# Shaping a minibinder against the molybdopterin synthase catalytic subunit

The target is the molybdopterin synthase catalytic subunit: MAVTIRLQREDFDAGAEMARLVGGRTDIGAVVTFSGICRDHEDGRGVTAMTLEHYPGMAEDEIARHVAEAQSRWPLQGVTVIHRYGRMTPGDNIVLVVTASAHRDAAFAAAEFLMDFLKTRAPFWKREEHGGAASWVDAKESDDHAARRWTAATSGRGRR

The starting binder is: NNLLRLEIEVGGRTIRLTGTPVEVVRQQKRLAKQMSPEAREEFEAKFRELFQREYEEYRRRNR

Predicted complex (target, then binder):
Amino acid sequence: MAVTIRLQREDFDAGAEMARLVGGRTDIGAVVTFSGICRDHEDGRGVTAMTLEHYPGMAEDEIARHVAEAQSRWPLQGVTVIHRYGRMTPGDNIVLVVTASAHRDAAFAAAEFLMDFLKTRAPFWKREEHGGAASWVDAKESDDHAARRWTAATSGRGRR
Amino acid sequence: NNLLRLEIEVGGRTIRLTGTPVEVVRQQKRLAKQMSPEAREEFEAKFRELFQREYEEYRRRNR
Repeated sequence: MAVTIRLQREDFDAGAEMARLVGGRTDIGAVVTFSGICRDHEDGRGVTAMTLEHYPGMAEDEIARHVAEAQSRWPLQGVTVIHRYGRMTPGDNIVLVVTASAHRDAAFAAAEFLMDFLKTRAPFWKREEHGGAASWVDAKESDDHAARRWTAATSGRGRR
Repeated sequence: NNLLRLEIEVGGRTIRLTGTPVEVVRQQKRLAKQMSPEAREEFEAKFRELFQREYEEYRRRNR
């Protein structure tokens, strides 16, 4: 199973990363690619930049743990997670998740699982600039709600 | 041990965060949401400085 986890300041090429994951293989029947992109507005306000900060090692460790969990839940042939940090402006790539499986159900589920984690529990701190003023940004309740579907650990006693 | 214990002064109040690194981060994010913008800036800055140092030591102990 091929796994790539990178935290980087530099941009990435989503198409090239997908091609690298699936290139030359004949056992993959489905690939899901998700790109998160910096938008020019949020909550009705214009966004001129966003900055993501992280603690070296912690984000990588947490992403690796969740990739391993996805591998235990679904039959995956490959996973790529690339997450940028630092300052980004509208139109910039933020994050890439690529999942590859023999079956589309597994590829979709794993991609959603990883993105729900990245949007909520991944240890990133986000600031947005709105016309030159900066403020901290928190995870949205809708994202927290979506992520709870995967969290069986606190309520996993006697279920399923 | 495998727990972090952080103590941070914000606006004359003492905030204590205890737990695994993930638990500490979640506690910090929850408290930060409830602060005024000015208090939040102070809290985030102090937390970043302290947590970075404490997490590096935590990783070393738990390697």

Every structure and binding outcome here comes from computation, and none from experiment.

## The helices facing target M58 and W125

Does V22M/E44M/F47Q/R48I weaken binding? No, it is predicted to strengthen it, and this design becomes the template, the best so far and the basis for further replacements.

On binder helix 1, V22 touches only target E62, whereas M22 also reaches M58, R121 and P123. On helix 2, M44 keeps target W136 and adds E53 and W125, I48 trades a salt bridge with target E53 for contact with W125, and Q47 largely lets go of target Y55. Covering more nonpolar surface plausibly helps, though no single replacement can take the credit.

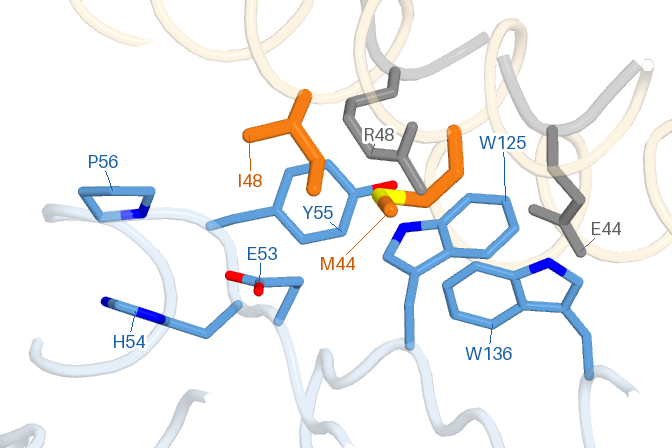
R48I and E44M near target E53, Y55, W125 and W136, with old side chains gray, new ones orange and target residues blue. Throughout, dashed lines are the polar contacts of just the one model drawn; the text follows the consensus of the predictions, so the two can differ.

How would binding shift if the binder took on P21Y/K29F/R40I/M44Y? It is predicted to weaken sharply, so the template stays.

In the template, binder P21 rests on target M58, K29 hydrogen-bonds to the backbone of target F124, and R40 and M44 lie against target W136. The variant cannot be placed reliably, so its contacts cannot show which replacement is responsible.

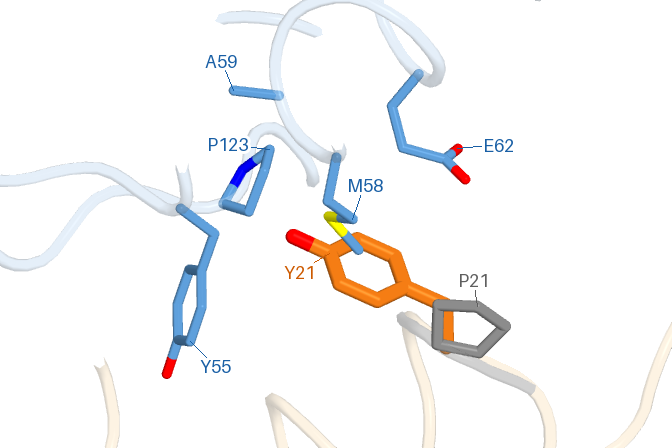
P21Y, laid onto the template's pose, near target Y55, M58, E62 and P123.

Does the P21M variant hold the target more tightly? Seemingly not; its predicted grip loosens greatly.

The helix 1 proline sits against target M58, and exchanging it alone leaves the binding arrangement uncertain. Proline is compact and restricts the backbone, qualities that a long, flexible methionine may be unable to supply.

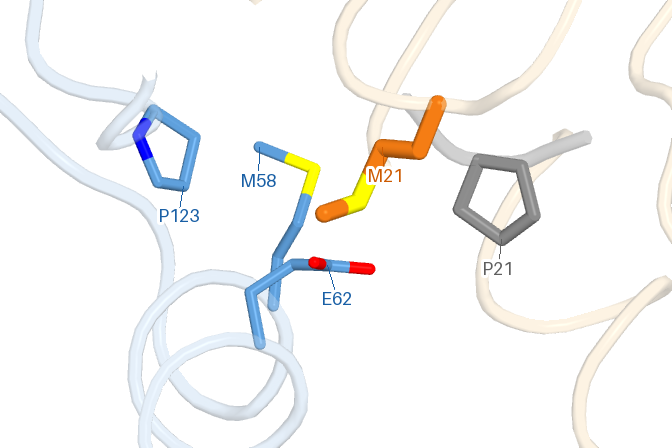
P21M beside target M58, E62 and P123.

## Strand 1, away from the contact surface

Does L4I weaken binding? No, the modelled binding strengthens, and I4 joins the template.

Neither residue at this strand position makes a lasting target contact, so contacts do not explain the gain. Isoleucine's branch near the backbone suits strands and might steady the binder's fold.

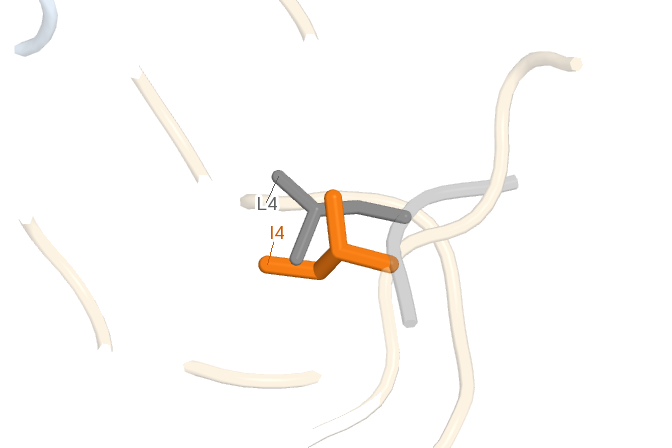
L4I, with no target residue close enough to be drawn.

## Around target F124, Y55 and M58

What would K29R do to binding? It is expected to weaken it greatly, and the template keeps K29.

On helix 1, lysine hydrogen-bonds to the backbone of target F124 and lies against W125. Arginine adds a bond to the target A122 backbone but leaves W125, as does binder A32. The added bond may be poor compensation for uncovering the ring.

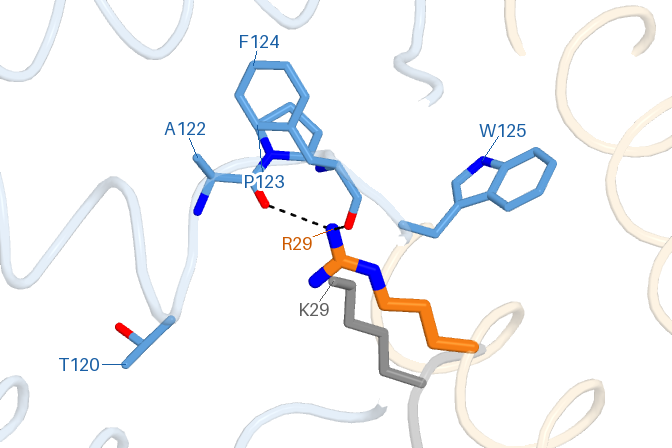
K29R beside target A122, F124 and W125.

Does F51I give the binder a firmer hold? Seemingly not; the computed hold is far looser, and F51 stays.

From helix 2, phenylalanine spans target Y55 and M58, while isoleucine reaches only the tyrosine. Binder M22 also loses target M58, and binder Q28 its hydrogen bond to target Y55. The broad ring appears to support the packing around it.

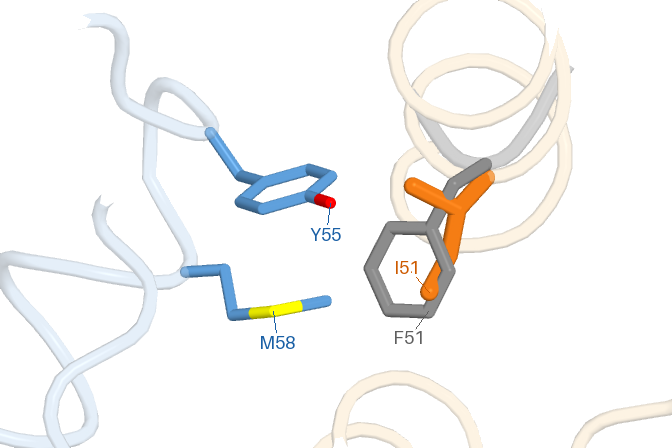
F51I beside target Y55 and M58.

Is binding weakened by Q28A/K29R? Yes, in the prediction it is, and the template stands.

Binder A28, on helix 1, still touches target W125 but cannot make glutamine's hydrogen bond to target Y55. Binder R29 bonds to the target backbone at A122 and F124, this time keeping W125. That may be why the setback is milder than with K29R alone.

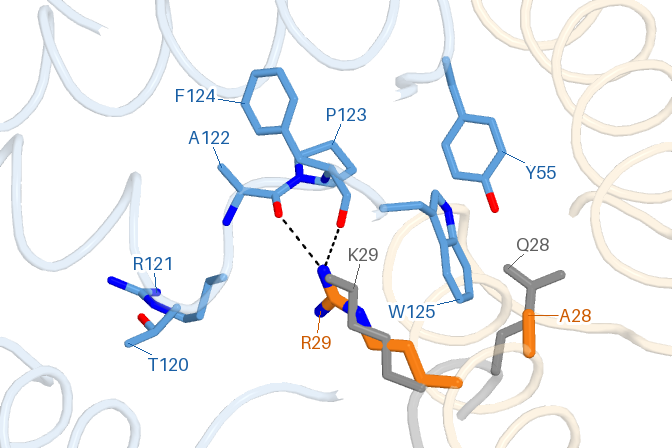
Q28A and K29R near target Y55, A122, F124 and W125.

How would binding respond to P21F? It is predicted to fall steeply, so P21 stays.

Phenylalanine touches target M58 just as proline does. Binder A32 loses target W125 and binder R59 gains target G57, which hardly explains so large a drop. Since methionine also fares badly, proline's shape probably matters more here than added nonpolar bulk.

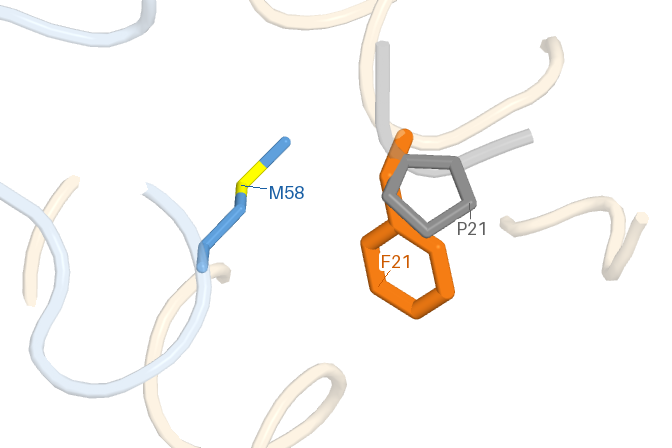
P21F beside target M58.

## Helix 1 and the region of target R121

Does the R26E/K29R variant grip more tightly? By prediction it does, and it becomes the template.

Binder R26 has no stable contact, and E26 only grazes target R121. Binder R29 stays on target W125 and bonds to the backbone of R121 and A122, where lysine bonded to F124. Because K29R alone does badly on the same template, R26E makes the difference in this pairing. Removing a positive charge near target R121 may let the new arginine settle.

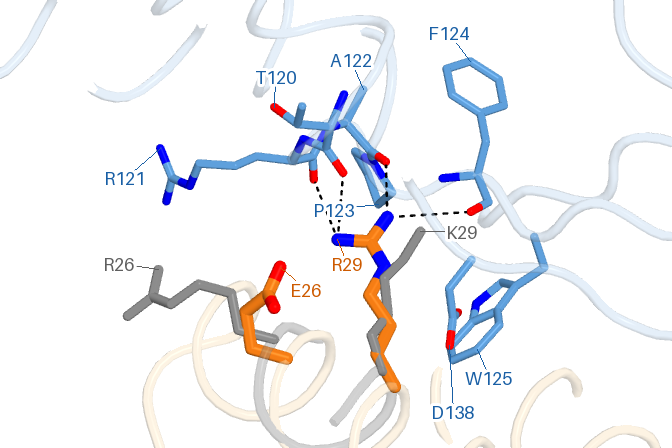
R26E and K29R near target R121, A122, F124 and W125.

Does M22Q/E26D weaken binding? Yes, the computed binding is weaker, and neither replacement is kept.

Binder D26 forms a salt bridge with target R121, which E26 only brushes. Binder Q22 bonds to the backbone of that same arginine but gives up methionine's contacts with target M58 and E62. The new polar links apparently fail to repay the lost packing.

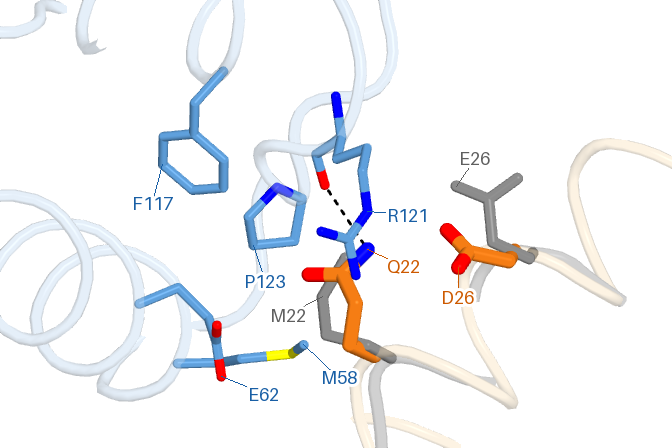
M22Q and E26D near target M58, E62, R121 and P123.

How would binding shift with R29A/E41Y? It is predicted to weaken greatly, leaving the template unchanged.

Alanine cannot make the bonds from binder R29 to the target backbone, and it loses target W125. On helix 2, Y41 leans on target W125 and R127, replacing glutamate's salt bridge to R127 and hydrogen bond to W136. The whole binder shifts, and either replacement could be the cause.

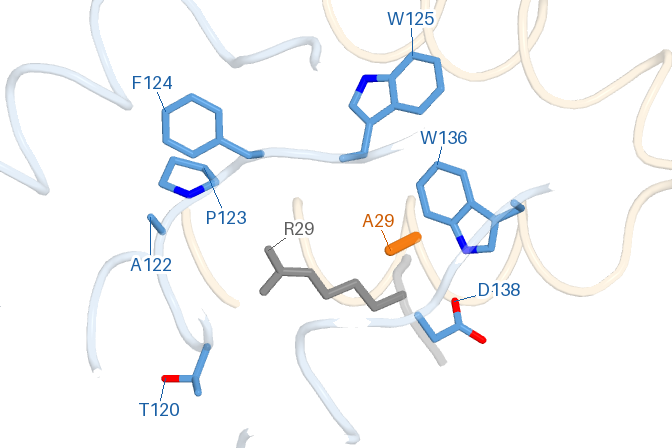
R29A near target A122, F124, W125 and W136.

## Both helices, on and off the patch at target M58

Does the binder hold on more tightly with Y58W? Seemingly not; its modelled grip stays similar, and the template keeps its tyrosine.

Neither ring at this helix 2 position engages the target consistently, so the larger one presumably has nothing extra to cover.

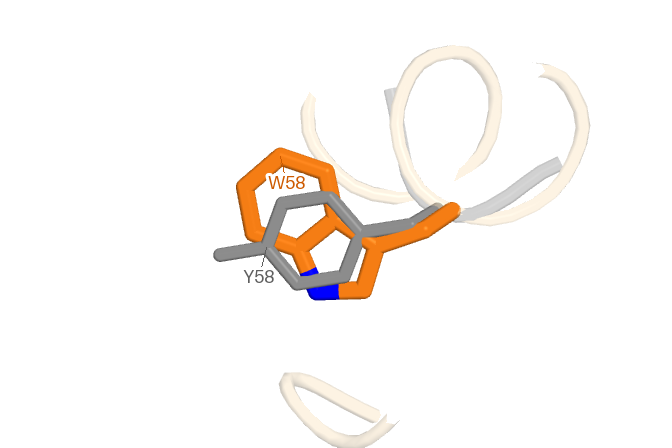
Binder Y58W, with no target residue near enough to be drawn.

Does M22Q by itself weaken binding? Yes, by a wide predicted margin, so M22 stays.

Methionine on helix 1 nestles against target M58, E62 and R121, which glutamine merely skims. Binder R29 also loses its bond to the target R121 backbone. The site seems to prefer a long nonpolar chain, and the milder loss with M22Q/E26D suggests that the salt bridge from binder D26 softens the damage.

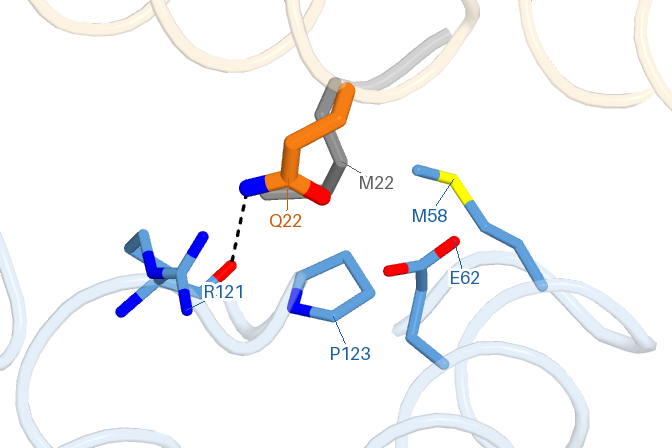
M22Q beside target M58, E62, R121 and P123.

How would binding change if the present template took on F51I? It is again expected to weaken sharply, and F51 remains.

Isoleucine now touches both target Y55 and M58, as phenylalanine does. However, binder M22 loses target M58 and R121, and binder Q47 loses target W125. Both F51I designs disturb binder M22, suggesting that the ring helps seat its neighbors.

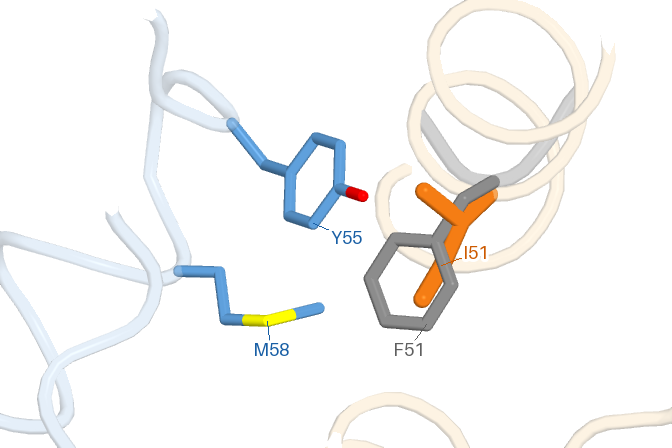
F51I with target Y55 and M58.

## Around target W125 and W136

Does R29K/M44E tighten the hold? Seemingly not; the predicted hold is much looser, and the template stays.

Binder K29 bonds to the target backbone at F124 instead of R121 and A122. Binder E44 touches target W125 and W136 as methionine does, but places a charge against their rings. Either change could outweigh the salt bridges gained from binder E26 to target R121 and from binder R40 to target D138.

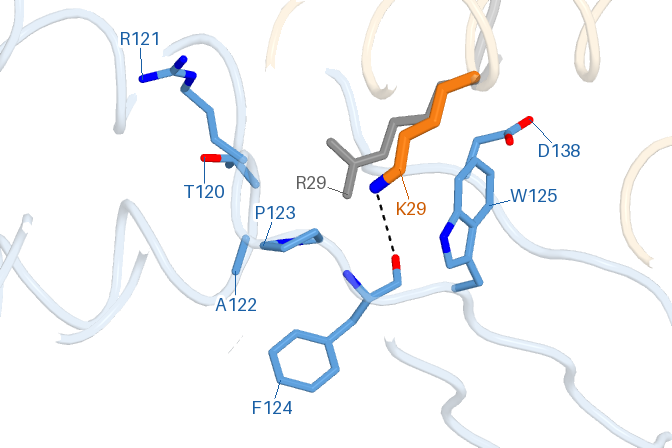
R29K near target R121, A122, F124 and W125.

Does M44V/Q47M weaken binding? Yes, the modelled loss is large, and the design is set aside.

On helix 2, the shorter V44 still touches target W125 and W136. Binder M47 loses glutamine's hydrogen bond to target Y55 and its contact with W125. Reduced reach and the missing polar group are both plausible causes, and this design cannot separate them.

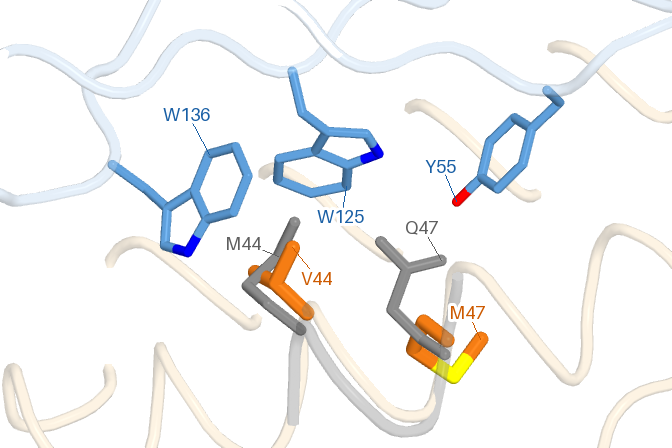
M44V and Q47M near target Y55, W125 and W136.

Which way would binding move with E38A/R40K? It is predicted to strengthen, and this design becomes the template.

Both positions lie on helix 2, where neither E38 nor A38 keeps in touch with the target. Binder K40 retains arginine's contact with target W136 and adds a salt bridge to D138. Binder K33 gains a bond to the target A139 backbone, while binder E41 loses its bond to target W136. The salt bridge may explain the gain, but alanine's preference for helices could also contribute.

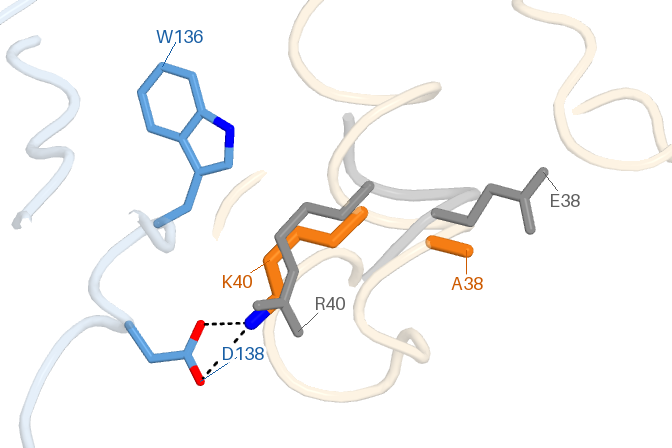
R40K and E38A, shown with target W136 and D138.

## Helix 2 along target E53 to D61

Does the Q52R/Y55I binder cling more tightly? Seemingly not; its computed grip is about the same, so the template is retained.

Binder R52 gains a salt bridge to target E53 and bonds to the backbone of H54 instead of P56. Binder I55 stays on target M58 but lacks tyrosine's hydrogen bond to D61, and binder I48 and F51 each lose some packing. Gains and losses may roughly cancel.

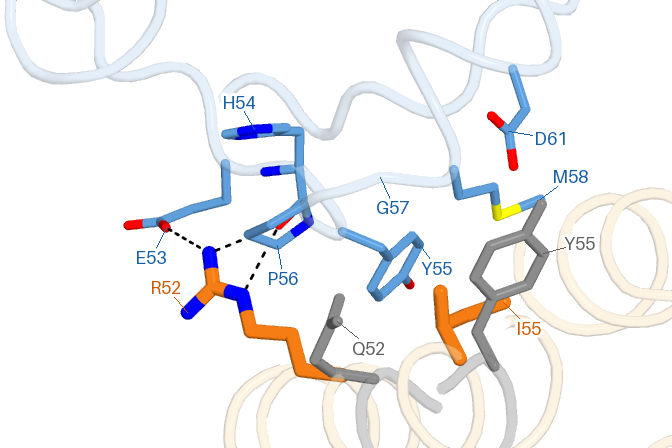
Binder Q52R and Y55I near target E53, H54, P56, M58 and D61.

## The whole interface

The best design carries L4I/V22M/R26E/K29R/E38A/R40K/E44M/F47Q/R48I and is predicted to bind far better than the starting binder.

Its sequence is: NNLIRLEIEVGGRTIRLTGTPMEVVEQQRRLAKQMSPAAKEEFMAKQIELFQREYEEYRRRNR

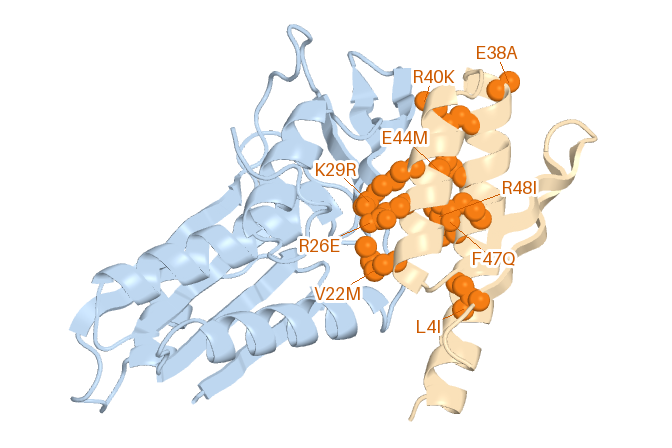
The final complex, with the target pale blue, the binder pale orange and side chains that differ from the start as orange spheres.

The predictions favor a binder that covers target Y55, M58, W125 and W136. Around target M58, single replacements give the clearest evidence: the binder does best with a compact proline at 21, a long nonpolar methionine at 22 and an aromatic ring at 51. Binder M44 and I48 add nonpolar cover, while Q28 and Q47 hydrogen-bond to target Y55, though these positions are tested only in combinations.

Around this core, the predictions favor binder R29 against the target backbone when it is paired with an acidic residue at binder position 26. The best design also matches charges, with binder K40 facing target D138, binder E41 facing target R127 and binder R59 facing target D61. Away from the contact surface, isoleucine is preferred to leucine at binder position 4.

In the binder, the predictions argue against bulky residues at 21, glutamine at 22, isoleucine at 51 and arginines at both 26 and 29. More broadly, they discourage giving up close packing on target M58 or W125 for an extra hydrogen bond or salt bridge.